# Minibinder design against a DUF4777 domain-containing protein

The target is a DUF4777 domain-containing protein from the obscura subgroup.

Target sequence: MTSCFNISSLNQLWPVDPRLLTQSILFVVMDGRGPMTDTEIIASVGARHHRSDPDFKRQVRELLREIVSLGSLRRKQNLYSLPGQRLSKQHRAQ

Starting binder: SLSEKGEILKSRVEGLVESPSEASEEGLRDILEKIVEIMQILMDLLSESNSESDDSDREILKSIIEYILQLYVNLIFKLKEFREREREND

The two are predicted to dock like this:
């Protein structure tokens, strides 16, 4: 019965501050020392903000697209990294 | 010391953010890359201080990293403004 209240539309009233969320995204990508998938980013940032709801995941994906469009994040084959970041290829090989 | 290294790198970032280069999109992108390199050094320093090296040094270093990350985010939003202004003109 709780499903009839559209809890997800109430969550639209509580977006994370875009500046704070952007800060968290960049932190987890940089801390990871290697490229991360959107799923890995969402999980790590979600843990930091104690969020895992669909609206939060959508917000993170939208910000990822925007930051990539600005050129401040690189995306290749669903892997995200910072321009200028030293990537550890060994991290991914094993 | 940890906090001394942190303060040096913080000053370097402040110099980058205050430079005339940040007034253009090309300059902003160059600054963003340099800040990423500096933040990686700071994150490594924090990671290497795993024992009880001075607790106050670690807290100072953490606050410096957080401050620099805020400056970095501010520049990203400034870059967004440059891009939006140019799309309006096209």

All structures here are modeled, and every effect on binding is a prediction drawn from them.

## Contacts along binder helices 2 and 3

The first variant is E33->I/V73->S/N74->E. Binder E33 rests against target P83, V73 against target R19, T22 and Q23, and N74 hydrogen-bonds to target R19. The predicted interaction is essentially unaffected, so the starting binder remains the reference (the best design so far). I33 still meets P83, while S73 and E74 only graze the target. New contacts elsewhere, including a salt bridge from binder D44 to target R86, may compensate.

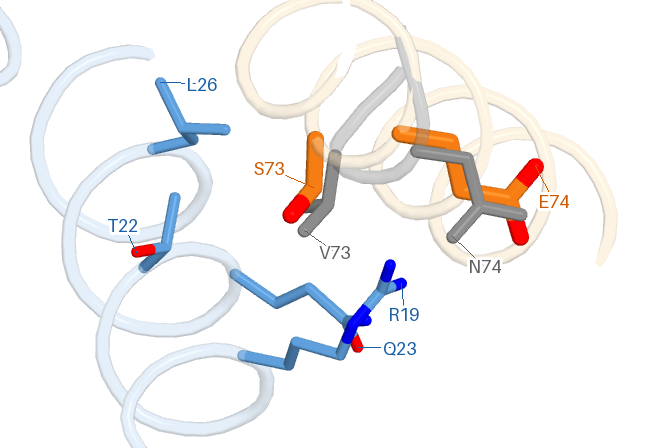
V73->S/N74->E beside target R19, T22, Q23 and L26, with old side chains gray, new ones orange and target residues blue. Each close-up shows one of several predicted models, with close polar atoms joined by dashes; the discussion ignores those that don't recur across predictions.

In R29->T/V36->Y, the original arginine hydrogen-bonds to the backbone of target L70, and the valine lies against target L82, G84 and Q85. Predicted affinity declines from the reference. T29 is probably too short to reach its partner, and Y36 contacts target L82 and P83. Either mutation could be responsible.

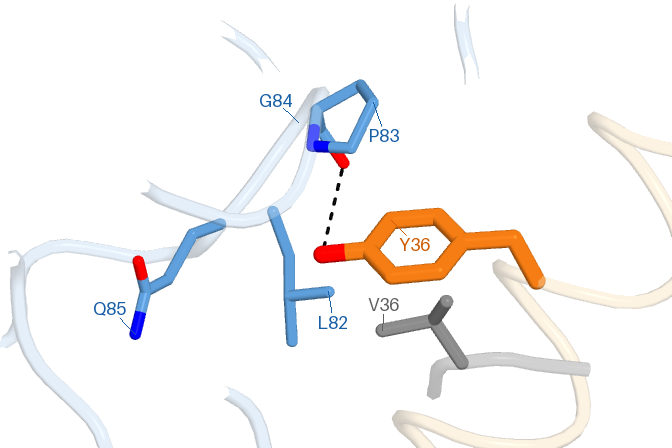
V36->Y with target L82, P83, G84 and Q85.

D44->Y/L69->H/F77->H replaces a salt bridge to target R33, a leucine against target Q23 and F27, and a ring against target P18, R19 and T22. The variant is predicted to underperform the reference by far. No reliable bound arrangement emerges, so the cause is uncertain, though two polar histidines may substitute poorly for hydrophobic packing.

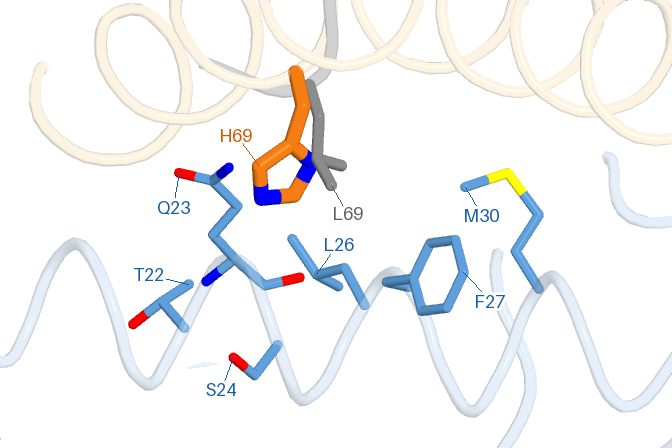
L69->H overlaid on the reference pose, near target Q23, L26 and F27.

R29->Q/M39->Y alters the hydrogen-bond donor to target L70 and a methionine touching target M30. Modeling predicts weaker binding. Y39 keeps the M30 contact, but Q29 finds no lasting partner, which again suggests that arginine's reach matters.

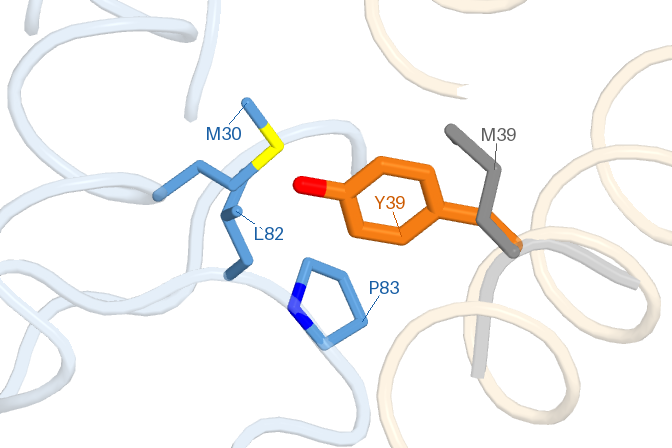
M39->Y near target M30, L82 and P83, with the old binder overlaid on the new pose.

E66->D/R83->H changes a glutamate that grazes target Q23 and an arginine that hydrogen-bonds to target S69 and leans on target L70. Variant and reference are computed to be about equivalent. D66 gains a hydrogen bond to Q23, perhaps offsetting the lost S69 bonds, and H83 stays against L70.

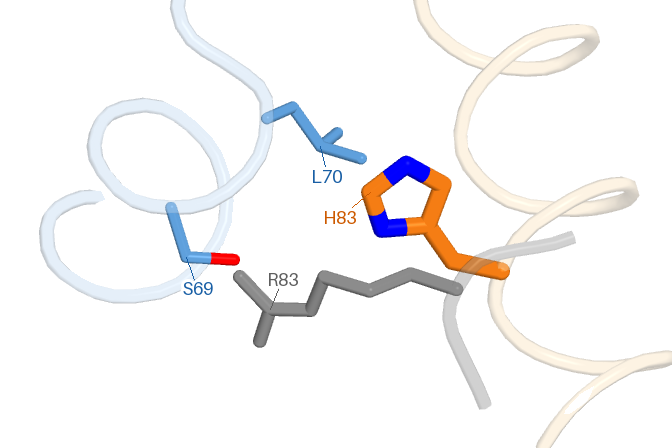
R83->H beside target S69 and L70.

## The target's L82 loop, Q23 helix and L70 patch

In Q40->F/I76->L, the glutamine starts against target Q85 and the isoleucine against target S72. The predicted interaction benefits, and this variant becomes the reference. F40 adds target L82, which binder V36 gives up, and L76 adds target L70. Binder Y72 also gains a hydrogen bond to target S72. Covering the two leucines plausibly helps, though neither mutation is tested alone.

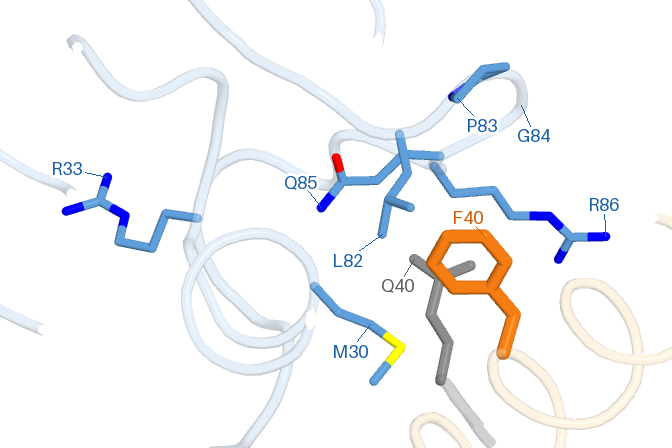
Q40->F among target M30, R33 and L82 through R86.

R29->S/E66->D/V73->I changes the hydrogen-bond donor to target L70, a residue with a backbone hydrogen bond to target Q23, and the valine against target R19, T22 and Q23. Predicted affinity falls far below the reference. D66 bonds to Q23 and I73 keeps the valine's partners, but S29 hardly reaches L70. That loss is a likely contributor, although the contacts do not explain the size of the drop.

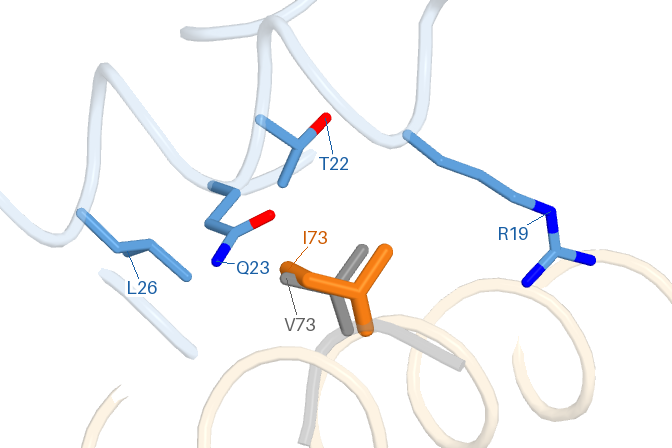
V73->I against target R19, T22, Q23 and L26.

R29->Q/V73->Y revisits the same arginine at target L70 and valine at target R19, T22 and Q23. It is predicted to fall far short of the reference. The model cannot place this binder with confidence. Beyond the loss of arginine, tyrosine may be too bulky for a site that accepts valine or serine.

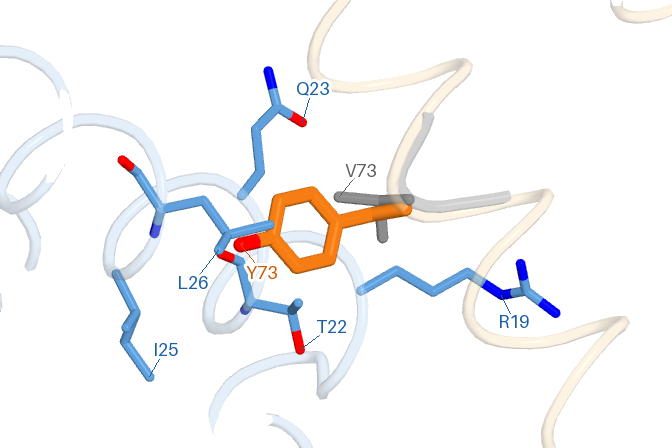
V73->Y overlaid on the reference pose, near target R19, T22, Q23 and L26.

In L76->S/K80->R, the leucine contacts target L70 and S72, and the lysine target E66 and L70. The calculation predicts weaker binding. S76 hydrogen-bonds to target S72 and R80 forms a salt bridge with target E66, but the binder shifts, losing the Y72 hydrogen bond and some packing on target P18 and R19. The polar gains seem not to repay the lost hydrophobic fit.

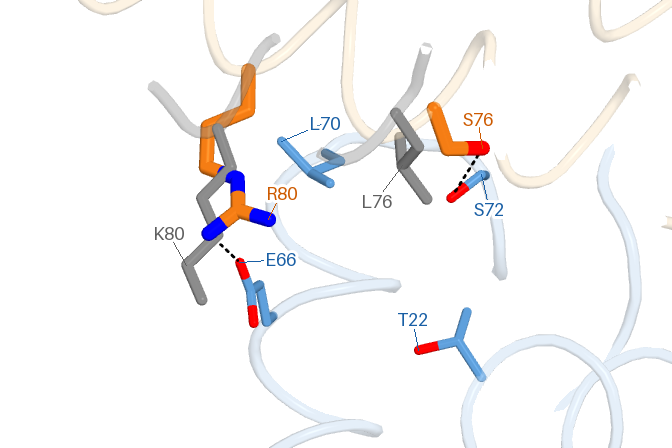
L76->S/K80->R with target T22, E66, L70 and S72.

D44->S/L79->F replaces an aspartate that now only brushes target R86 and a leucine against target L70. The computed result is about level with the reference. S44 has no lasting contact and F79 still covers L70, so both positions appear tolerant here.

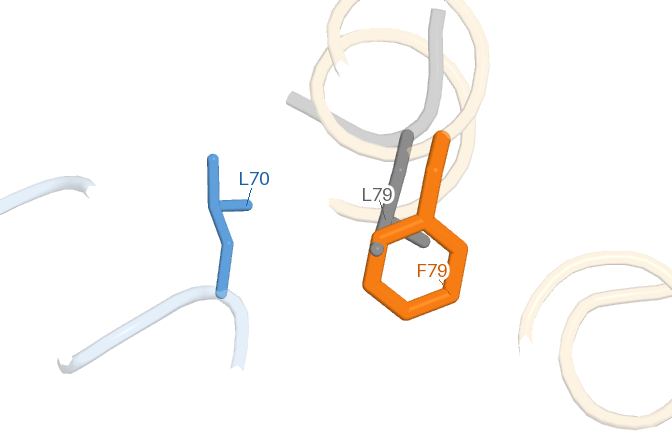
L79->F beside target L70.

## Around target M30, R19 and S69

In M43->K/N74->D, the methionine lies against target M30 and D31, and the asparagine hydrogen-bonds to target R19. The predicted interaction is little changed. K43 hydrogen-bonds to the backbone of target M30 and G32, and D74 forms a salt bridge with R19. Competition from water may limit what these charged contacts add.

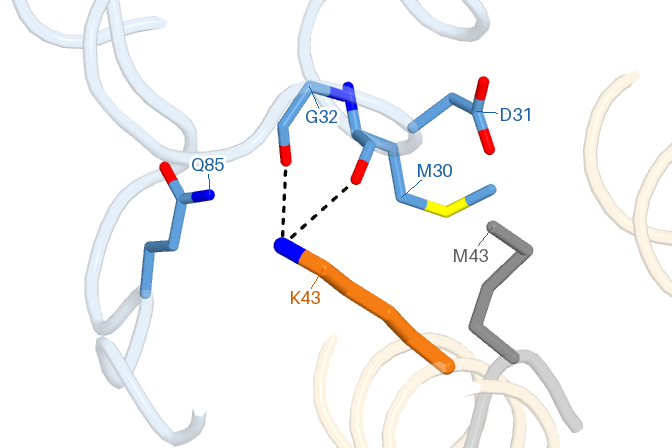
M43->K near target M30, D31 and G32.

D44->Q/S47->I/R83->A changes two residues with little or no target contact, plus the arginine on target S69 and L70. Predicted affinity drops below the reference. Q44 and I47 make no stable contact, and A83 scarcely reaches L70. Since histidine keeps that packing and is tolerated, losing bulk at 83 may matter more than losing the hydrogen bonds.

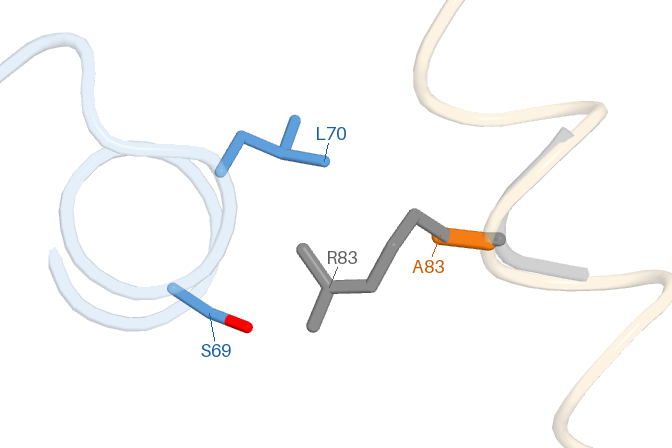
R83->A beside target S69 and L70.

M39->L/M43->K/E66->Q changes both methionines touching target M30 and the glutamate with a backbone hydrogen bond to target Q23. The variant is predicted to outperform the reference and replaces it. L39 stays on M30, K43 again bonds to the backbone of target M30 and G32, and Q66 adds a hydrogen bond to Q23. M43->K brings no gain when paired with N74->D, so the other mutations or the combination may be responsible.

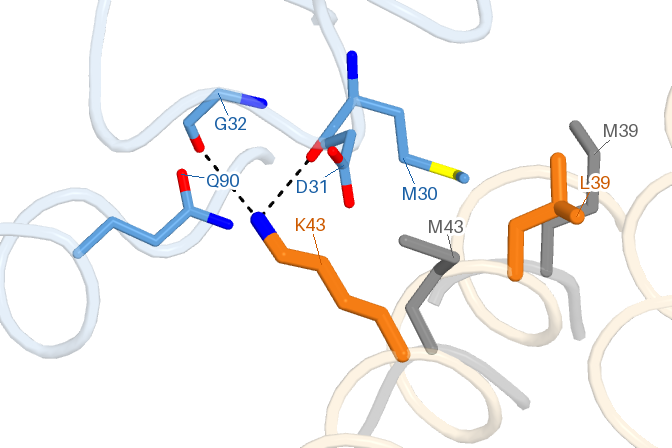
M39->L/M43->K with target M30, D31 and G32.

Q70->M/Y72->S/N74->D alters a glutamine grazing target Q23, a tyrosine that contacts target L26 and hydrogen-bonds to target S72, and the partner of target R19. Modeling predicts much weaker binding. M70 remains marginal and D74 makes the salt bridge tolerated earlier, but binder S72 loses the tyrosine's contacts. Removing that ring is the likeliest cause.

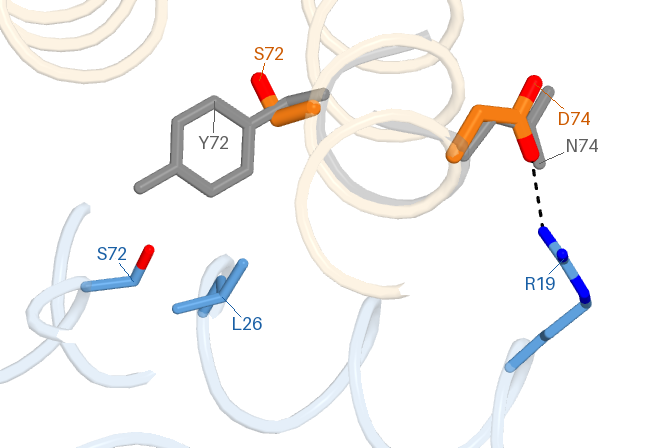
Y72->S/N74->D with target R19, L26 and S72.

## Binder helix 1 and the target's L70, F27 and R33

L9->F/R12->Q changes two helix 1 residues with no lasting target contact. Computed binding is about equivalent to the reference. The new side chains also stay clear of the target, which probably explains the result.

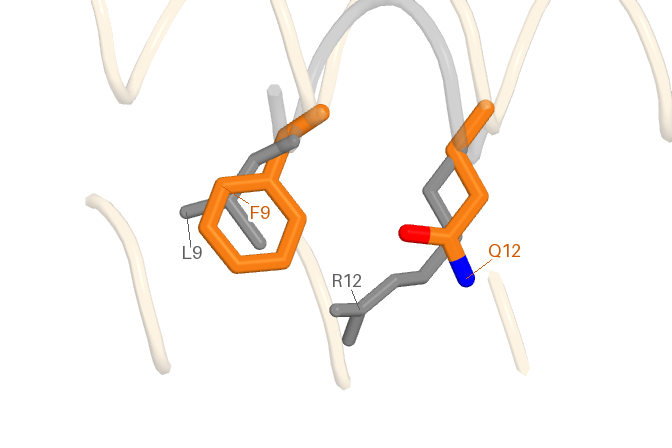
L9->F/R12->Q, with no target residue near enough to show.

In L76->F/R83->H, the leucine contacts target L70 and S72, and the arginine target S69 and L70. The predicted interaction stays about the same. F76 extends to target T22 and I67, while H83 keeps L70 but loses the S69 bonds. The wider packing may balance that loss, or both changes may be neutral.

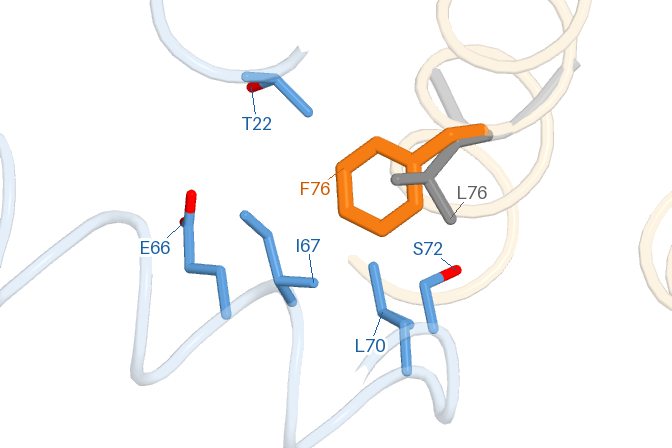
L76->F among target T22, I67, L70 and S72.

Q66->N/L69->M changes the glutamine bonded to target Q23 and the leucine against target Q23 and F27. Predicted affinity hardly departs from the reference. The shorter N66 loses its hydrogen bonds, while M69 adds target L26, possibly an even trade.

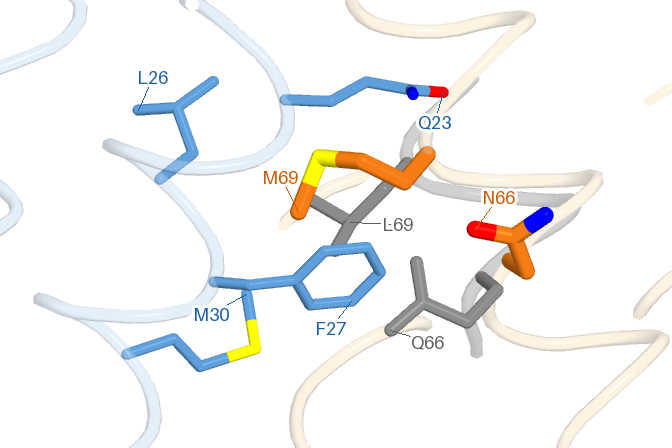
Q66->N/L69->M with target Q23, L26, F27 and M30.

K34->R/K43->S replaces one lysine without target contacts and another that bonds to the backbone of target M30 and G32 and touches target D31. The variant is predicted to surpass the reference and is adopted. R34 stays off the target, while S43 touches M30 and hydrogen-bonds to target R33. Binder D44 regains its salt bridge with R33, though L39 leaves M30. A small, uncharged residue at 43 may let the target arginine approach.

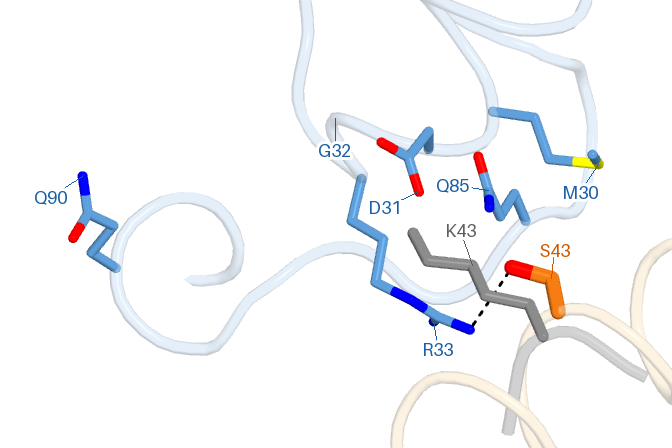
K43->S near target M30, D31, G32 and R33.

## What the predictions favor

The best design carries K34->R/M39->L/Q40->F/M43->S/E66->Q/I76->L relative to the start. It is predicted to bind far better, with a confidently modeled interface.

Final binder: SLSEKGEILKSRVEGLVESPSEASEEGLRDILERIVEILFILSDLLSESNSESDDSDREILKSIIQYILQLYVNLLFKLKEFREREREND

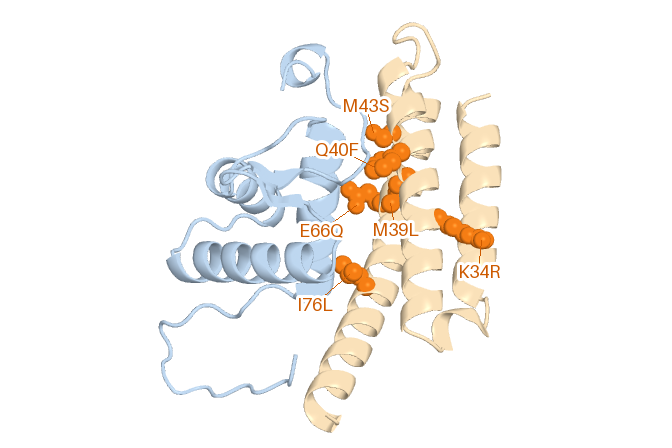
The final complex, with the target pale blue, the binder pale orange and side chains that differ from the start as orange spheres.

On binder helix 3, the predictions favor hydrophobic coverage: leucine or methionine at 69 against target Q23 and F27, tyrosine at 72 against target L26 and S72, and valine at 73 and phenylalanine at 77 around target R19 and T22. Target L70 is best covered by leucine or phenylalanine at 76 and 79, with arginine or histidine at 83. Binder Q66 and N74 supply hydrogen bonds to target Q23 and R19, though both tolerate polar substitutes.

On helix 2, they favor arginine at 29 for the backbone of target L70, phenylalanine at 40 against the target's L82 loop, and S43 with D44 facing target R33.

Every variant replacing R29 is predicted to bind worse. Also disfavored, always in combination with other mutations, are serine at 72 or 76, alanine at 83, larger side chains at 73, and histidines at 69 and 77.